Interviewer: What chemical problem does this site pose?

Designer: The target, a bacterial PTS sugar transporter subunit IIA, presents a hydrophobic patch bordered by lysines and arginines. A binder has to cover the oily part while accommodating the charged rim.

Interviewer: The target sequence is: MMKLADYLKKENIYISDSSKDTSHFYGDFSQFLKEKDIINDVRKVKRLFVKRESVQSTGIGKGVATPHIFSDEFADFFLAMAVVRKGLDFKAPDGLSVHVIFLIMSADRDIGLHLKTLAHIARLTNSGDIVSSLKGTGDAAAVYDLILEKEKAILN

The starting design, a 65-residue minibinder with two helices, is: SEMEELFEKLGKLAVMLFKMAYAELKDRYEAKGGSEEELEKAAKEVLKEVIEMYKKVFEEFKKDQ

The predicted pose of the binder on its target:
Amino acid sequence: MMKLADYLKKENIYISDSSKDTSHFYGDFSQFLKEKDIINDVRKVKRLFVKRESVQSTGIGKGVATPHIFSDEFADFFLAMAVVRKGLDFKAPDGLSVHVIFLIMSADRDIGLHLKTLAHIARLTNSGDIVSSLKGTGDAAAVYDLILEKEKAILN
Amino acid sequence: SEMEELFEKLGKLAVMLFKMAYAELKDRYEAKGGSEEELEKAAKEVLKEVIEMYKKVFEEFKKDQ
Repeated sequence: MMKLADYLKKENIYISDSSKDTSHFYGDFSQFLKEKDIINDVRKVKRLFVKRESVQSTGIGKGVATPHIFSDEFADFFLAMAVVRKGLDFKAPDGLSVHVIFLIMSADRDIGLHLKTLAHIARLTNSGDIVSSLKGTGDAAAVYDLILEKEKAILN
Repeated sequence: SEMEELFEKLGKLAVMLFKMAYAELKDRYEAKGGSEEELEKAAKEVLKEVIEMYKKVFEEFKKDQ
């Protein structure tokens, strides 16, 4: 079974109070990745996320979104997370603001790993309580610990 | 139920992933001047992969019940 804990690192958890819209969020997030030397080309990565969002909203309901892209900017499969404490309009199907964002990035089109990751995120967030627990959190370590706790409860 | 909602969401995620993969594939074929027939053939292969993976994930979730 795929585990988020094997891919998510606490240093790759981005916390923000708000963003004007998804385009601005993707710009800020791409800059976050650049500052960590994960990517080189901020504008390219921002453009890929914005383009992905234009194909179909990545909001999956209950305050969660799952943006996913392919780019040679990434060495391998890369999972990151963002918390937008005041919420962000992803045009989610349930009409709710998104507070918790799982960002899935990889060097190559690996349909299997992407779908497994998306499915596991949906399982993790299906109860809806994860957003309630996370949206007031300003500490990446606390976010990371809560994700591990929720995943452990599901897998066991 | 929670499980019915999760299975429905899994189907929607599979469709969402296929749409993204198709859009990327279309951009790649247009950039190199590929024919519409070549794109259609490649898209069918991606769709088969998505369907296969959807079935595997669905069965994994059923076993966890």

What kind of evidence is there?

Designer: The structures and effects are all computational: a prediction, not an assay, decides each outcome. Every design is compared with its parent, the best one up to that point.

Interviewer: The first design makes three substitutions in the binder: K12R, M53V and V57I. What happens?

Designer: K12 has no steady target contact, while on helix 2, M53 rests on target G112 and K116, and V57 on K116. Predicted binding is improved, and this becomes the parent. R12 still makes no steady contact, but V53 and I57 both reach target L115, and I57 adds A119. Better coverage of the patch is a plausible reason, though no single substitution can take the credit.

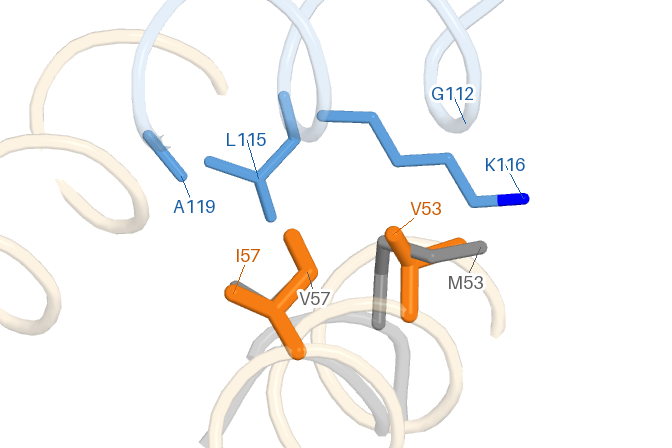
M53V and V57I beside target G112, L115, K116 and A119, with old side chains gray, new ones orange and target residues blue. These views use one predicted model apiece and draw its polar contacts as dashes; some don't hold up in repeat predictions, and the text doesn't count them.

Interviewer: What about L13I, on helix 1?

Designer: L13 lies against target L118. Predicted binding is essentially unchanged, so the parent stays. Isoleucine keeps L118 and adds target I60, but binder A14 and A21 lose contacts, which may offset the gain.

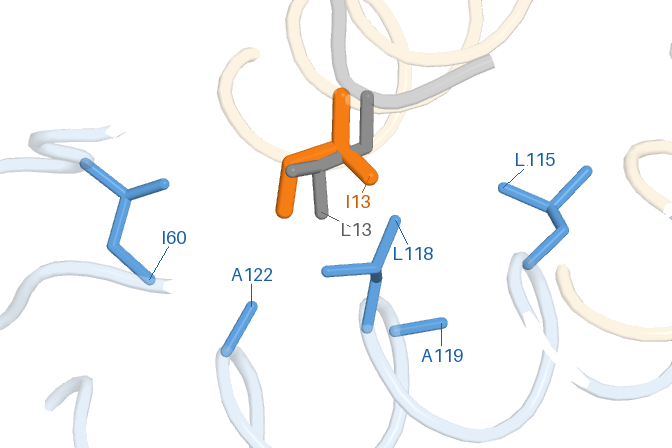
L13I with target I60, L115, L118, A119 and A122.

Interviewer: And R28W, near the end of that helix?

Designer: R28 sits close to target R109, a like charge. The design underperforms in silico and is dropped. Tryptophan finds no steady partner, and binder A21 loses R109. Apparently, removing a possible repulsion is not enough here.

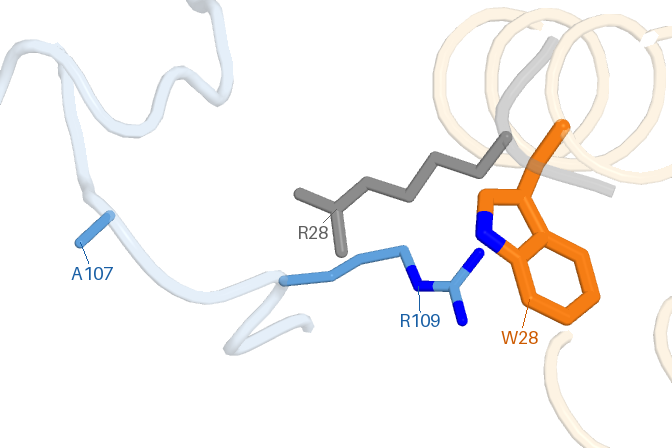
R28W with target A107 and R109.

Interviewer: How does Y54W fare on helix 2?

Designer: Y54 only grazes target L115. Predicted affinity decreases. Tryptophan gets no more purchase, while binder A21 loses target R109 and binder V46 loses I111. The larger ring may disturb how the helices sit.

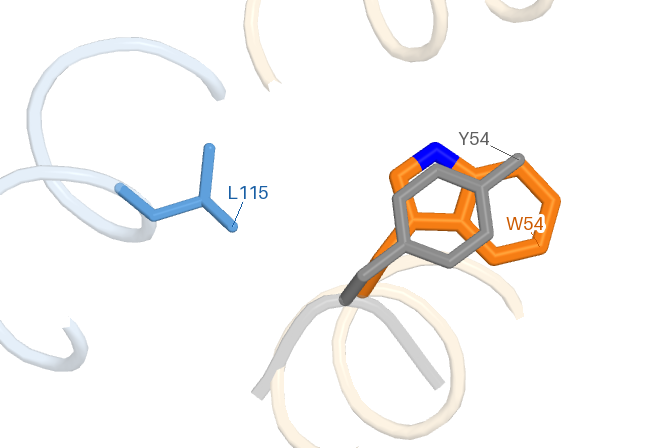
Y54W with target L115.

Interviewer: What do E5N, L17H and D27Y do together?

Designer: E5 and D27 form salt bridges with target K62 and K51, and L17 nestles among target I111, H114, L115 and L118. This design scores far below the parent. The model cannot place the binder reliably, so there are no new contacts to read. Giving up both salt bridges while putting a polar ring on the patch could explain it, but the effects cannot be separated.

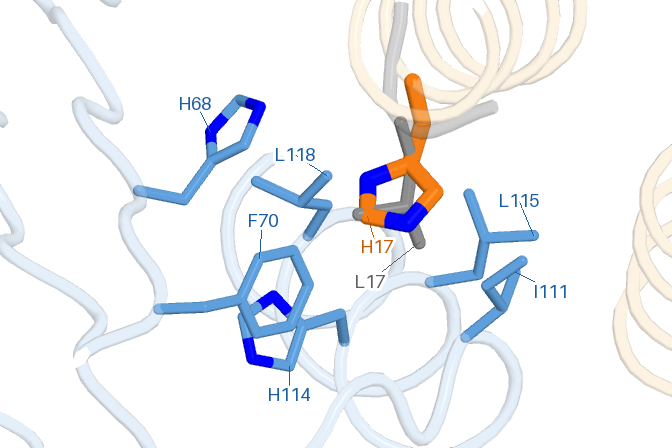
L17H with target H68, F70, I111, H114, L115 and L118.

Interviewer: Back at position 13, what does L13F do?

Designer: It replaces the leucine touching target L118, and predicted binding is reduced. Phenylalanine reaches target I60, L118, A119 and A122, but binder L10 shifts from A119 to L115, and binder V46 loses I111. Since isoleucine is tolerated, the ring's bulk may be displacing its neighbours.

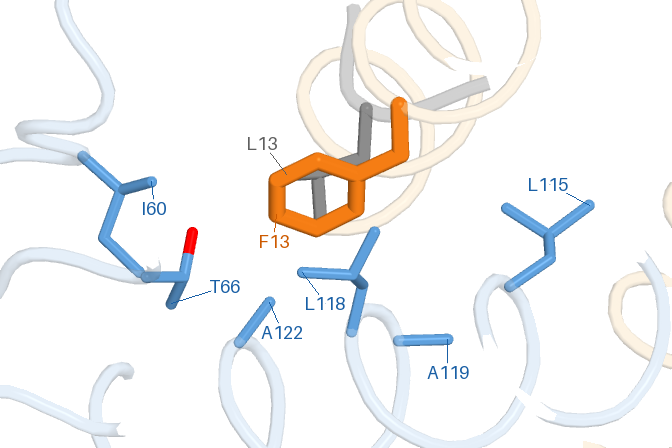
L13F with target I60, T66, L115, L118, A119 and A122.

Interviewer: E49K reverses a charge on helix 2. With what result?

Designer: E49 leans on target I111, near the negatively charged D110. The design outperforms the parent in silico and replaces it. Lysine only brushes target G112, and some packing on R109 and I111 is lost elsewhere, so relief of the repulsion with D110 is the likelier explanation.

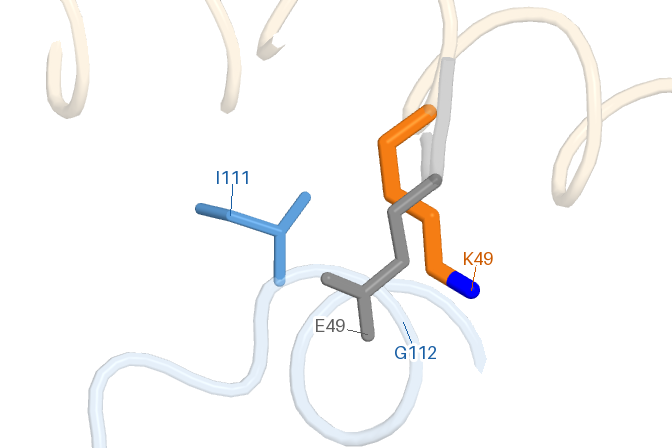
E49K with target I111 and G112.

Interviewer: And shortening an acid on helix 1, with E24D?

Designer: E24 touches target F70 and forms a salt bridge with R109. Predicted affinity increases, so D24 is carried forward. Aspartate keeps both partners, and binder V46 regains target I111. The shorter side chain may hold the same bridge with less flexibility, though the contacts say little about why it helps.

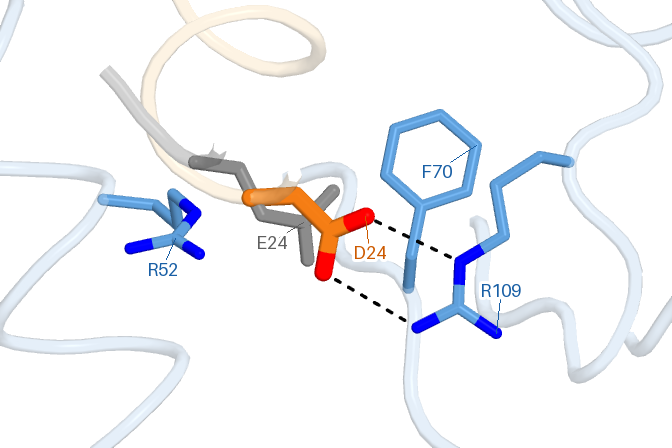
E24D with target R52, F70 and R109.

Interviewer: Next come L13I, L17Y and K19R in one design.

Designer: L13 touches target L118, L17 lies on H114, L115 and L118, and K19 hydrogen-bonds to target Q56. The combination is predicted to destabilize the complex. I13 adds target I60, Y17 adds H68 and I111, and R19 adds a bond to the V55 backbone, but binder A14 loses L115. As L13I was neutral in an earlier parent, suspicion falls on the other substitutions.

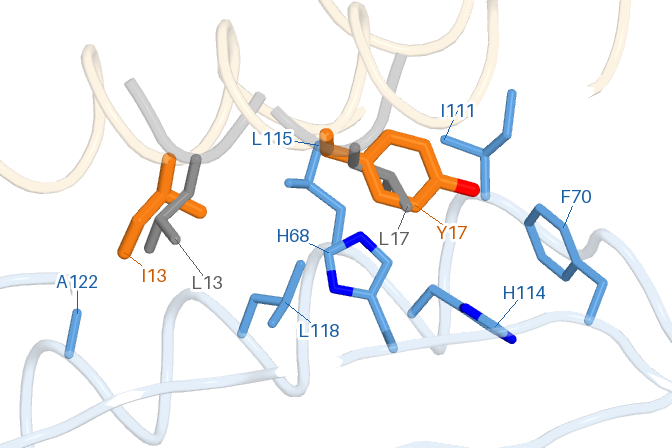
L17Y and L13I with target H68, F70, I111, H114, L115, L118 and A122.

Interviewer: What if L17Y comes with V46I and F61Y?

Designer: Besides L17 on the patch, this alters helix 2, where V46 meets target I111 and F61 covers A119 and R123. It scores below the parent. Y17 adds target F70 and I111, I46 keeps I111, and Y61 hydrogen-bonds to the backbone of A119 and H120. However, binder A14 again loses L115, and V53 loses K116, which suggests a poorer fit despite the new bonds.

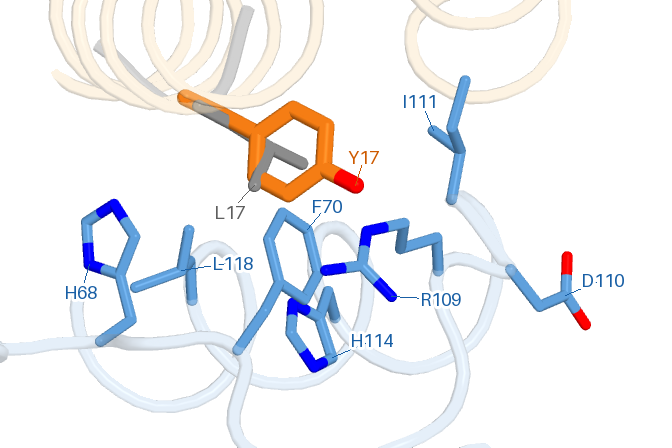
L17Y with target H68, F70, R109, D110, I111, H114 and L118.

Interviewer: How about K19R, M20F and V53I?

Designer: K19 bonds to target Q56, M20 lies across R52, Q56 and H68, and V53 sits on G112, L115 and K116. Predicted affinity holds about level, and the parent is retained. R19 bonds to the target V55 backbone, F20 trades Q56 for I69 and F70, and I53 keeps the same partners. These positions may have some latitude, or gains and losses may cancel.

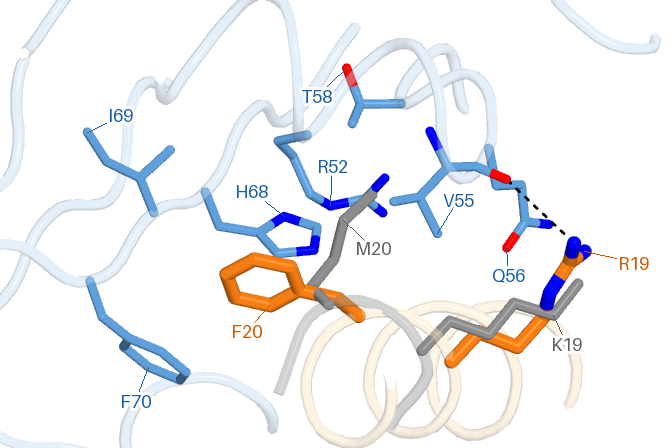
M20F and K19R with target R52, V55, Q56, T58, H68, I69 and F70.

Interviewer: And L17Y by itself?

Designer: Again the leucine on target H114, L115 and L118 is replaced. Predicted binding is reduced. Tyrosine adds target I111, but binder A14, M16 and V53 lose L115, Q56 and K116 respectively. A14 loses its contact in every design containing Y17, so the ring may be propping helix 1 away from the patch. This substitution could account for both earlier setbacks that include it.

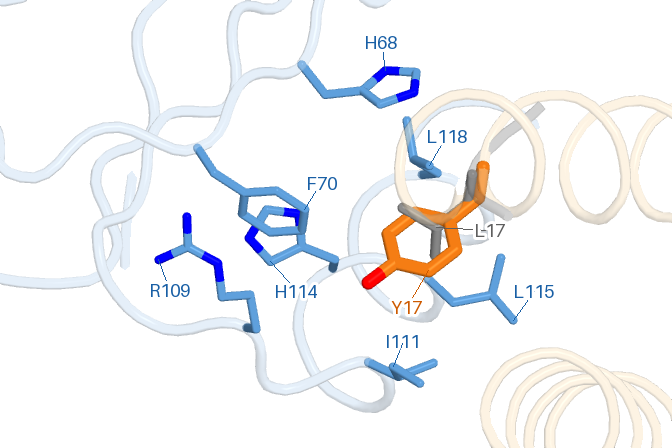
L17Y with target H68, F70, R109, I111, H114, L115 and L118.

Interviewer: What does K56E do on helix 2?

Designer: Binder K56 has no steady target partner. The design scores about level with the parent and is not adopted. Glutamate does form a salt bridge with target K116, but a pair at the rim may gain little over staying hydrated.

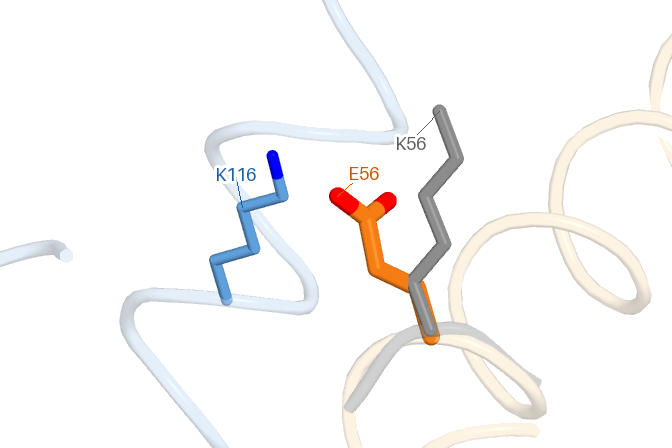
K56E with target K116.

Interviewer: What follows from L6I, M20Y and V50M?

Designer: L6 touches target A122, R123 and N126, M20 touches R52, Q56 and H68, and V50 touches I111. Together, the substitutions underperform in silico. Y20 bonds to the target F70 backbone and M50 keeps I111, but I6 has no steady contact, and binder E2 loses its backbone bond to N126. The start of helix 1 may be loosening, though no substitution is tested alone.

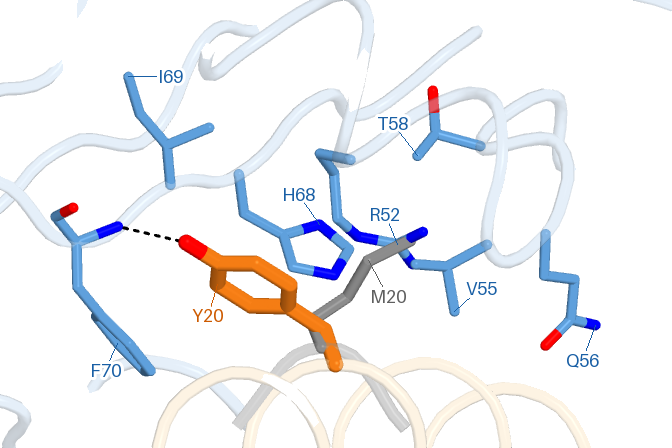
M20Y with target R52, V55, Q56, T58, H68, I69 and F70.

Interviewer: And K9L, on helix 1?

Designer: K9 hydrogen-bonds to target N126 while lying near the like charge of K62. Predicted binding is effectively unchanged, so the lysine stays. Leucine settles against target I60 and A122, perhaps an even exchange of a polar bond for hydrophobic contact.

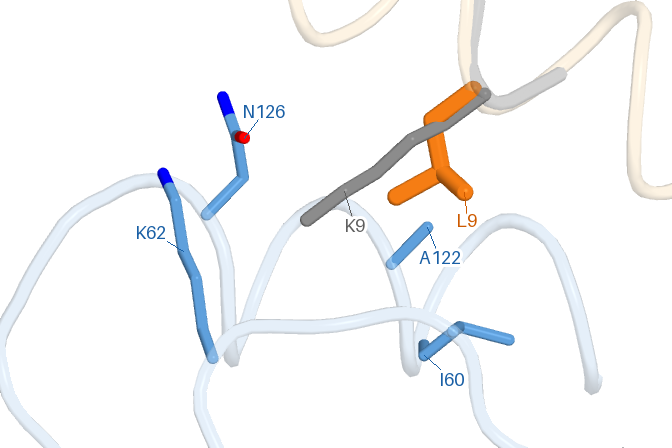
K9L with target I60, K62, A122 and N126.

Interviewer: What about its neighbour, with L10Q?

Designer: L10 makes only light contact with target A119. Predicted affinity decreases sharply. Glutamine touches A119 and bonds to its backbone, but binder F61 loses A119 and E2 loses its bond to N126. Leucine may support the packing between the binder's helices, a job that a polar amide does poorly.

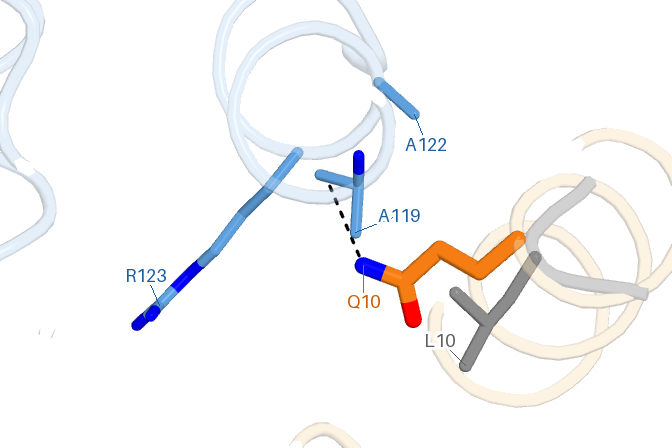
L10Q with target A119, A122 and R123.

Interviewer: Which design is best overall?

Designer: The one carrying K12R, E24D, E49K, M53V and V57I. It scores far above the start and has a confidently predicted interface. Its sequence is: SEMEELFEKLGRLAVMLFKMAYADLKDRYEAKGGSEEELEKAAKEVLKKVIEVYKKIFEEFKKDQ

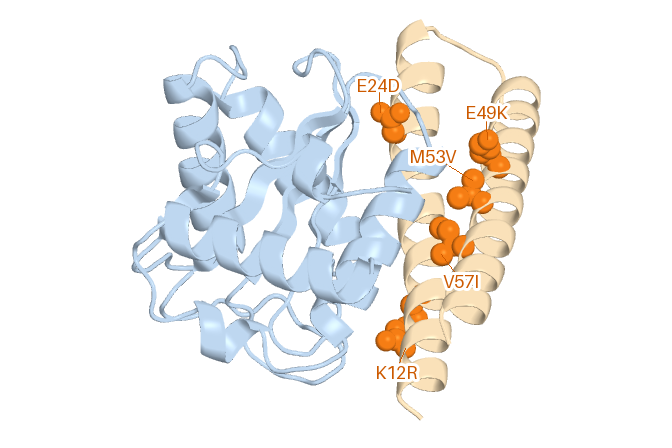
The final complex, with the target pale blue, the binder pale orange and side chains that differ from the start as orange spheres.

Interviewer: So what does this target want from a binder?

Designer: The predictions favor aliphatic side chains along the target helix running from I111 to R123. Binder L6, L13 and L17 supply them from one helix, and V46, V50, V53 and I57 from the other, with L10 in support and F61 covering target A119 and R123. Binder M16 and M20 extend the interface over target Q56 and H68.

At the rim, the favored design pairs binder E5 with target K62, D24 with R109, D27 with K51 and R52, and D64 with R123. Aspartate is preferred to glutamate at binder position 24, and lysine to glutamate at 49, near target D110.

The predictions argue against phenylalanine at binder position 13, tyrosine at 17, tryptophan at 28 or 54, and especially glutamine at 10. An extra contact is not enough reason to keep a substitution, particularly when its neighbours lose theirs.